Mutating a minibinder against a Moraxella lacunata DUF4304 protein

The target is the DUF4304 domain-containing protein of Moraxella lacunata.

Target sequence: MTPKEIFIQGCQTIASQFPDFKATRQGRTLSRKSQNHLLEFSISFETSRRNYSGSVTIMPYIAICPTKAFKEQLSSYQLLDDDLCFYSNHLGYINPRQEYYEWNLAGASFHHSVDEISKQIKQYVLPIFELFENPQSAIEFLINHGTKFHAHIKTLDYSPVYFILGLGTKAQINEFIIHYIKSSGYKGKFIRAYQTLKALPKEHIAATSSSFVGEIILKDMIINDIDMTF

Starting binder: DEVKPNRIMRRFIMFLLQHYLDRASSDDDGDDDGDDDDEEEVRKLKRELMREIEDFLDSDDISEDDEKEFKKILKELRKQ

All structures and binding outcomes here are computer predictions, not measurements.

1. Q: In the binder's first helix, Arg7 forms a salt bridge with target Asp83, and Phe15 rests against target Asp157, Tyr158 and Val213. Arg7 to Trp with Phe15 to Tyr: keep or toss, on predicted binding? A: Toss; modelled binding worsens sharply, and the starting design remains the incumbent. The candidate cannot be placed reliably on the target. Trp cannot form the salt bridge, and Tyr's hydroxyl may fit poorly, but their effects cannot be separated.

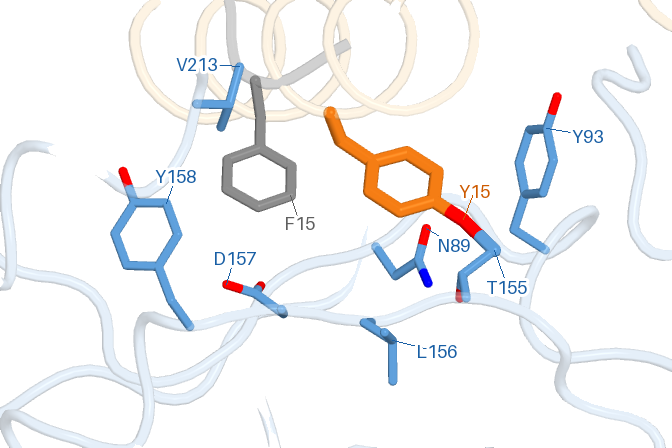
Phe15 to Tyr beside target Asp157, Tyr158 and Val213, with the old side chain gray, the new one orange and target residues blue. Dashes in these pictures mark polar contacts in a single prediction; only those that persist from model to model count as bonds in the text.

2. Q: Binder Lys44, in the second helix, grazes target Gln98 and Glu99. Loop residue Asp61 pairs with target Arg25 and Arg28, near the like-charged Glu46. Would Lys44 to Arg with Asp61 to Glu make the binder better? A: Probably not; predicted binding looks unchanged, so the incumbent stays. Arg44 only brushes Gln98, and Glu61 keeps the same partners. Both mutations preserve charge, which likely explains the tolerance.

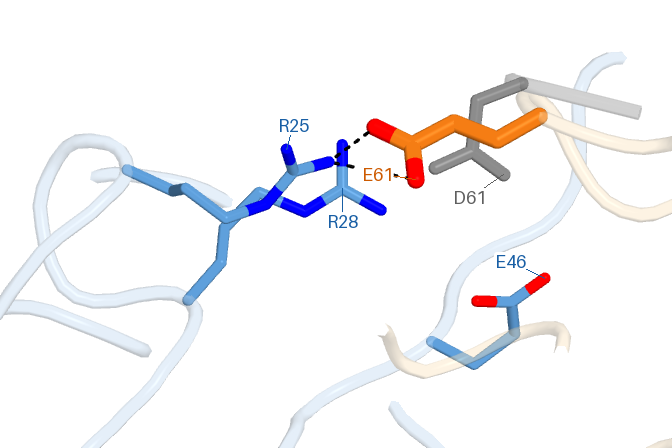
Asp61 to Glu among target Arg25, Arg28 and Glu46.

3. Q: Binder Gln18 lies against target Val213, Ser59 skims the target's Glu46 to Arg49 stretch, and Glu67, in the third helix, pairs with target Arg49. How does a candidate with Gln18 to Glu, Ser59 to Asn and Glu67 to Arg compare with the incumbent? A: It probably underperforms and is dropped. No dependable pose emerges. Turning an acid into a base opposite Arg49 is a plausible cause, though the other mutations may contribute.

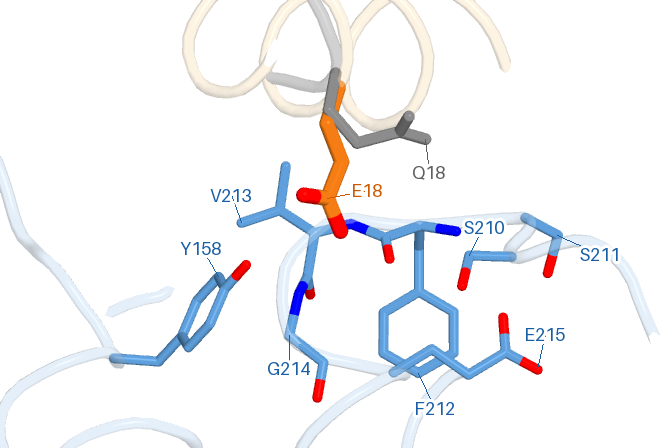
Gln18 to Glu, overlaid on the incumbent's pose, near target Phe212 and Val213.

4. Q: Binder Asp33 sits in a loop with no lasting target contact. Asp58, ending the second helix, forms a salt bridge with target Arg50 and a backbone hydrogen bond with Arg49. With Asp33 to Asn and Asp58 to Gly, is predicted binding stronger or weaker? A: Stronger, and this becomes the incumbent. Gly58 keeps the backbone bond but gives up Arg50, Asn33 stays clear of the target, and binder Met9 leaves target Met59. These contacts do not explain the gain. Glycine may ease the turn out of the helix, but neither mutation is tested alone.

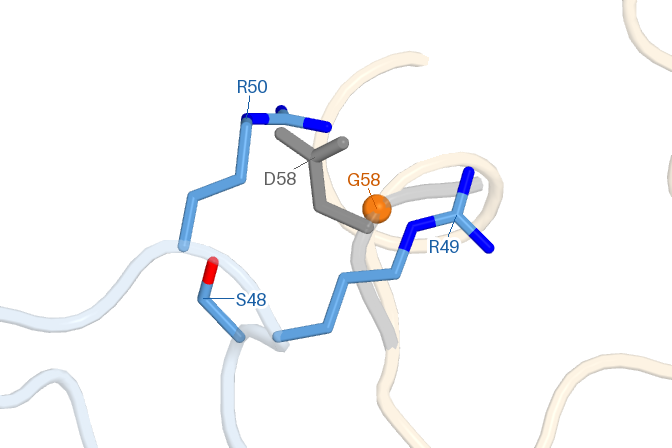
Asp58 to Gly beside target Ser48, Arg49 and Arg50.

5. Q: Binder Leu16, in the first helix, just reaches target Tyr93. Leu16 to Phe: keep or toss? A: Keep; predicted binding improves, giving a new incumbent. Phe16 packs against Tyr93, suggesting that the larger aromatic side chain fills space that leucine leaves open.

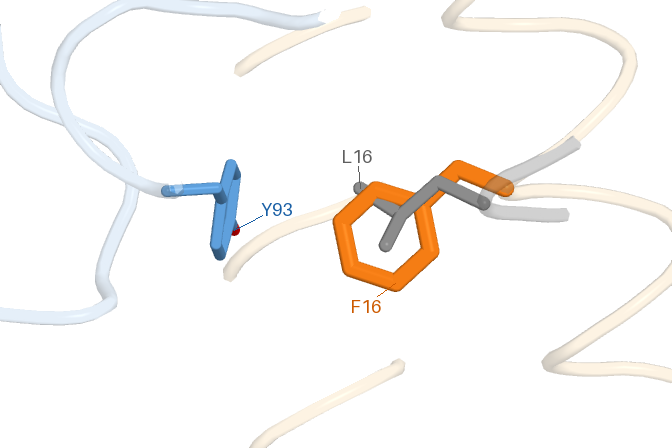
Leu16 to Phe next to target Tyr93.

6. Q: Binder Lys44 now has no consistent target contact. Would Lys44 to Tyr make the binder better? A: Probably not; it looks far worse in the prediction and is discarded. The complex becomes too uncertain for contacts to explain why. Since Arg was tolerated here, positive charge near target Glu99, or a flexible polar side chain on this helix, may matter.

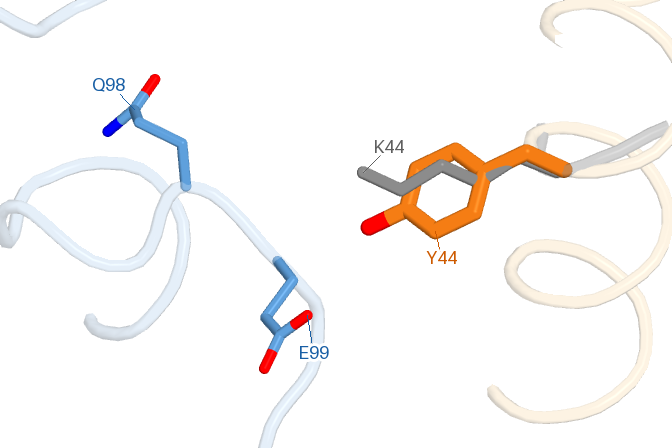
Lys44 to Tyr, overlaid on the incumbent's pose, near target Gln98 and Glu99.

7. Q: Binder Lys4, just before the first helix, makes no regular target contact, while Phe15 lies against target Asp157, Tyr158 and Val213. How does Lys4 to Thr with Phe15 to Lys compare with the incumbent? A: It probably underperforms by a wide margin and is rejected. There is no trustworthy pose. Losing the ring's packing could contribute, but this candidate cannot apportion the blame.

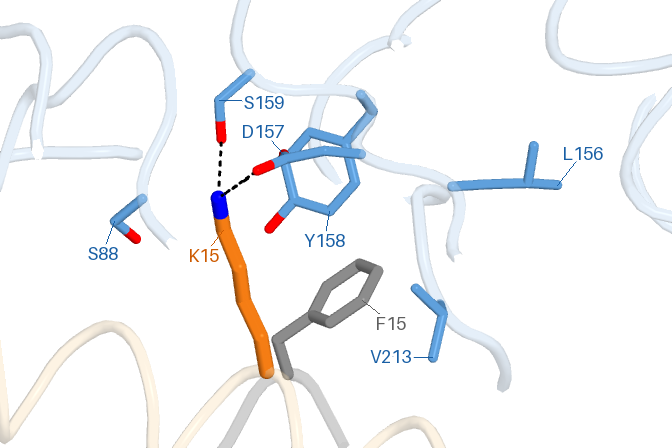
Phe15 to Lys near target Asp157, Tyr158, Ser159 and Val213.

8. Q: Binder Met9 packs against target Glu46, Met59 and Tyr61, and Arg23 has no steady partner. Loop residue Asp60 pairs with target Arg28, bonds backbone to backbone with Thr47 and leans on Arg49, near Glu46. With Met9 to Gln, Arg23 to Leu and Asp60 to Ala, is predicted binding stronger or weaker? A: Weaker, so the incumbent stands. Gln9 loses Met59, Leu23 finds no partner, and Ala60 only grazes Arg49. Binder Arg7 gains a hydrogen bond to target Leu84's backbone, apparently too little to offset the lost packing and loop anchoring.

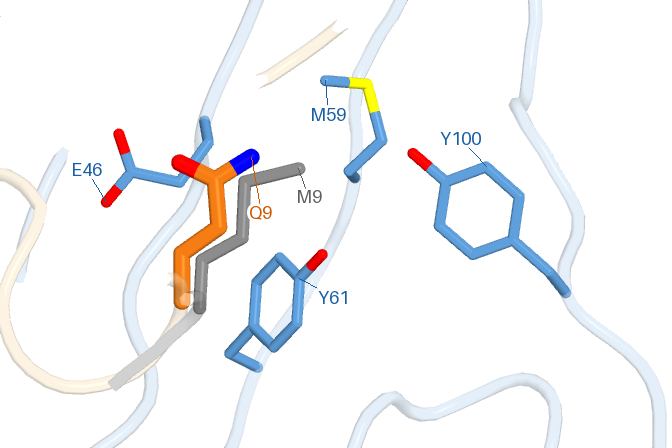
Met9 to Gln among target Glu46, Met59 and Tyr61.

9. Q: Binder Met9 still lies on target Glu46, Met59 and Tyr61. Gln18 hydrogen-bonds to target Ser211's backbone and touches Phe212 and Val213, while Ile62 brushes target Arg49. Met9 to Gln, Gln18 to Ile and Ile62 to Leu: keep or toss? A: Toss; predicted binding worsens greatly, with no settled pose. Ile18 has no side-chain hydrogen bond to offer, and Gln9 is polar for a largely hydrophobic patch. Either could be responsible.

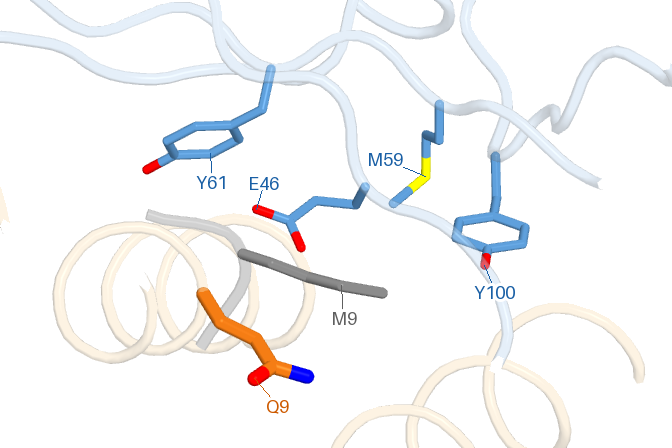
Met9 to Gln facing target Met59, Tyr61 and Tyr100.

10. Q: Binder Phe15 contacts target Asp157, Tyr158 and Val213. Would Phe15 to Lys alone make the binder better? A: Probably not; modelled binding looks worse, and Phe stays. Lys15 pairs with Asp157, packs on Tyr158 and hydrogen-bonds to Ser159, but loses Val213. Binder Arg11 trades its hydrogen bonds with target Cys85, Ser88 and Ser159 for Asp81 and the Asp83 backbone. The new polar contacts apparently fail to repay these losses. The milder drop than in candidate 7 suggests that Lys4 to Thr did harm there.

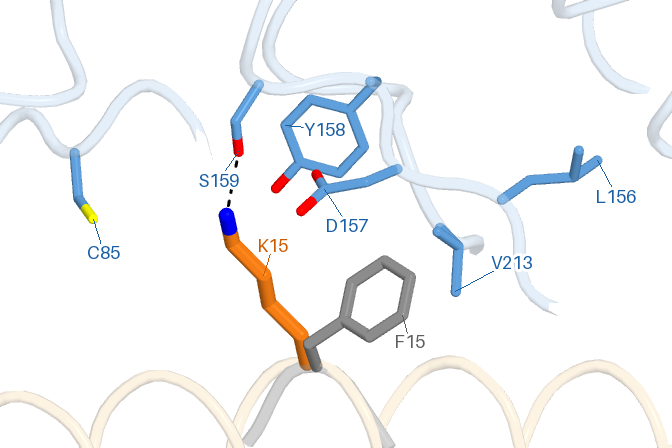
Phe15 to Lys beside target Asp157, Tyr158 and Ser159.

11. Q: Binder Glu48, in the second helix, hydrogen-bonds to target Tyr93 and lies against the like-charged Glu99. Leu57's backbone and Glu67's side chain both engage target Arg49. How does Glu48 to Arg with Leu57 to Tyr and Glu67 to Gln compare with the incumbent? A: It probably underperforms badly and is set aside. No convincing pose is found. Arg48 might seem to suit Glu99, but disturbing the Tyr93 bond or neutralizing Arg49's partner may cost more.

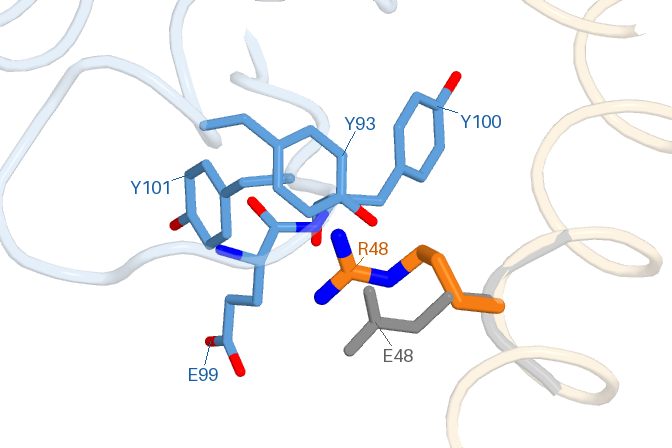
Glu48 to Arg, overlaid on the incumbent's pose, near target Tyr93, Glu99 and Tyr100.

12. Q: Binder Asn6, early in the first helix, lightly touches target Glu46. With Asn6 to Thr, is predicted binding stronger or weaker? A: Weaker, so Asn stays. Thr6 makes the same faint contact, while binder Arg11 shifts from target Ser88 toward Asp81 and Asp83. The contacts offer no clear cause; a branched side chain may subtly disturb the helix.

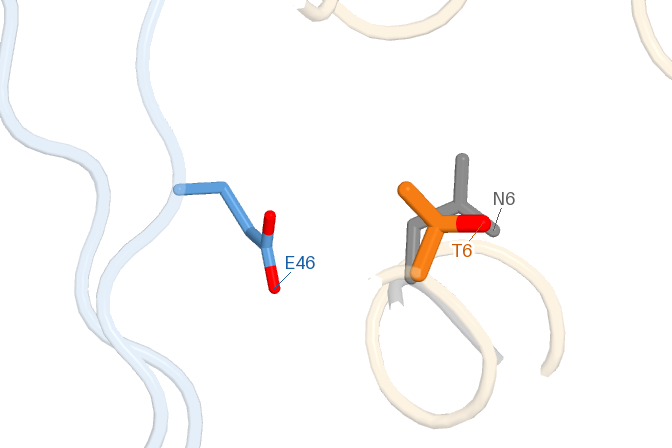
Asn6 to Thr near target Glu46.

13. Q: Binder Arg11 hydrogen-bonds to target Ser88, Ser159 and the Cys85 backbone. Phe16 packs on target Tyr93, and Glu67 pairs with target Arg49. Arg11 to Gln, Phe16 to Met and Glu67 to Asp: keep or toss? A: Toss; predicted binding falls steeply. Gln11 holds Cys85 but loses both serines, Met16 still meets Tyr93, and Asp67 loses Arg49. Binder Asp61 also leaves target Arg28, while Arg7 gains a bond to target Asp83's backbone. Shorter side chains at 11 and 67 plausibly cannot reach their partners.

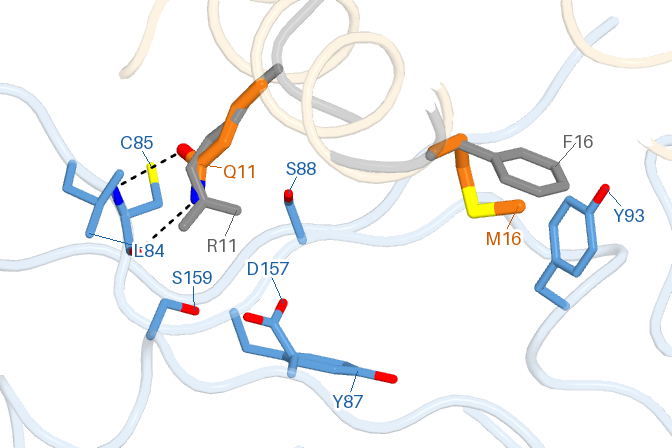
Arg11 to Gln and Phe16 to Met, with target Cys85, Ser88, Tyr93 and Ser159.

14. Q: Binder Phe15 spans target Asp157, Tyr158 and Val213. Would Phe15 to Met make the binder better? A: Probably not; the prediction looks much worse, and the incumbent holds. Met15 touches only Asp157. Hydrophobicity alone seems insufficient, since Met offers neither Phe's broad face nor Lys's charge.

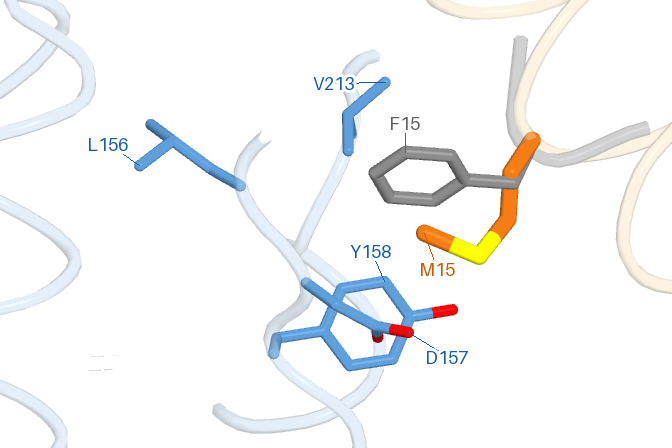
Phe15 to Met near target Asp157, Tyr158 and Val213.

15. Q: Binder Phe15 has those same partners. In the second helix, Glu52 packs on target Tyr100, while Asp55 hydrogen-bonds to Tyr100 and touches target Met59 and the like-charged Glu102. How does Phe15 to Lys with Glu52 to Asn and Asp55 to Gly compare with the incumbent? A: It probably outperforms the incumbent and replaces it. Lys15 again engages Asp157, Tyr158 and Ser159. Asn52 keeps Tyr100 and adds a hydrogen bond to target Tyr93, while Gly55 only skims Tyr100 and Glu102. Binder Pro5 and Ile8 gain contact with target Tyr61, and Arg11 releases target Cys85 and Ser88. Because Lys15 alone fared worse, the mutations at 52 and 55, singly or together, make the difference, perhaps by removing negative charge near an acidic surface.

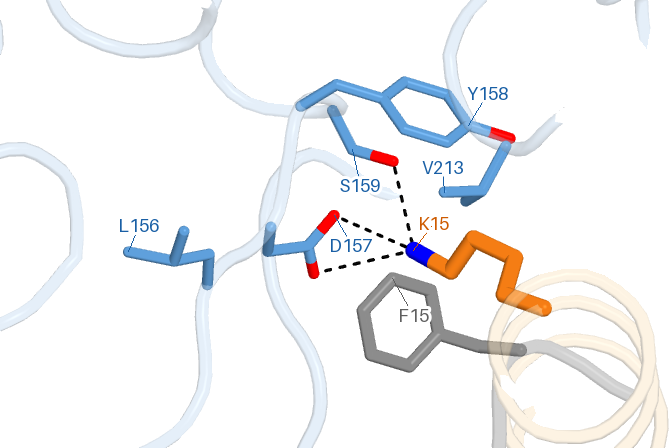
Phe15 to Lys with target Asp157, Tyr158, Ser159 and Val213.

Candidate 15 is the best overall, with a confidently modelled interface and far better predicted binding than the start. It carries Phe15 to Lys, Leu16 to Phe, Asp33 to Asn, Glu52 to Asn, Asp55 to Gly and Asp58 to Gly.

Final binder: DEVKPNRIMRRFIMKFLQHYLDRASSDDDGDDNGDDDDEEEVRKLKRELMRNIEGFLGSDDISEDDEKEFKKILKELRKQ

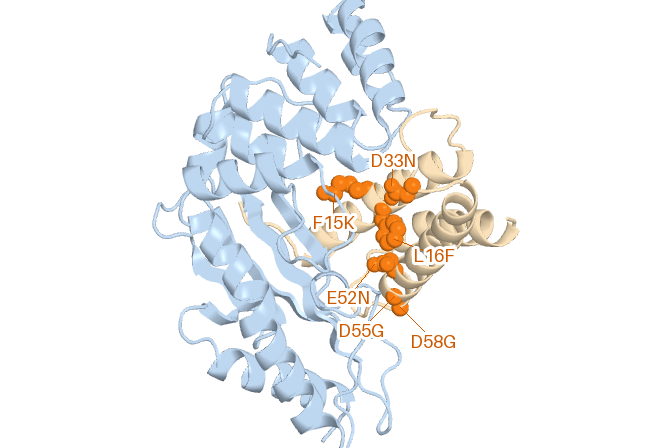
The final complex, target pale blue and binder pale orange, with side chains that differ from the start as orange spheres.

The predictions favor a first helix with hydrophobic Ile8 and Met9 against target Tyr61, and aromatic Phe12 against target His90 and Tyr93. Phe is also favored at 16, although its Tyr93 contact is not evident in the final model. Binder Arg7 and Arg11 meet target Asp83 and Asp81, while polar Gln18, His19 and Asp22 cover the target patch around Tyr186, Lys189 and Phe212. Position 15 suits Phe, or Lys when accompanied by Asn52 and Gly55.

On the second helix, the predictions favor keeping Glu48 and Arg51 against target Tyr93, Glu99 and Tyr100, with small or neutral residues at 52 and 55. Beyond it, they favor backbone bonds from 57 and 58 to target Arg49, and acids at 60, 61 and 67 facing target Arg28, Arg25 and Arg49. They disfavor Met15, Thr6 and Tyr44 and, on evidence from combined mutations only, replacing Met9, Arg11, Gln18, Asp60 or Glu67.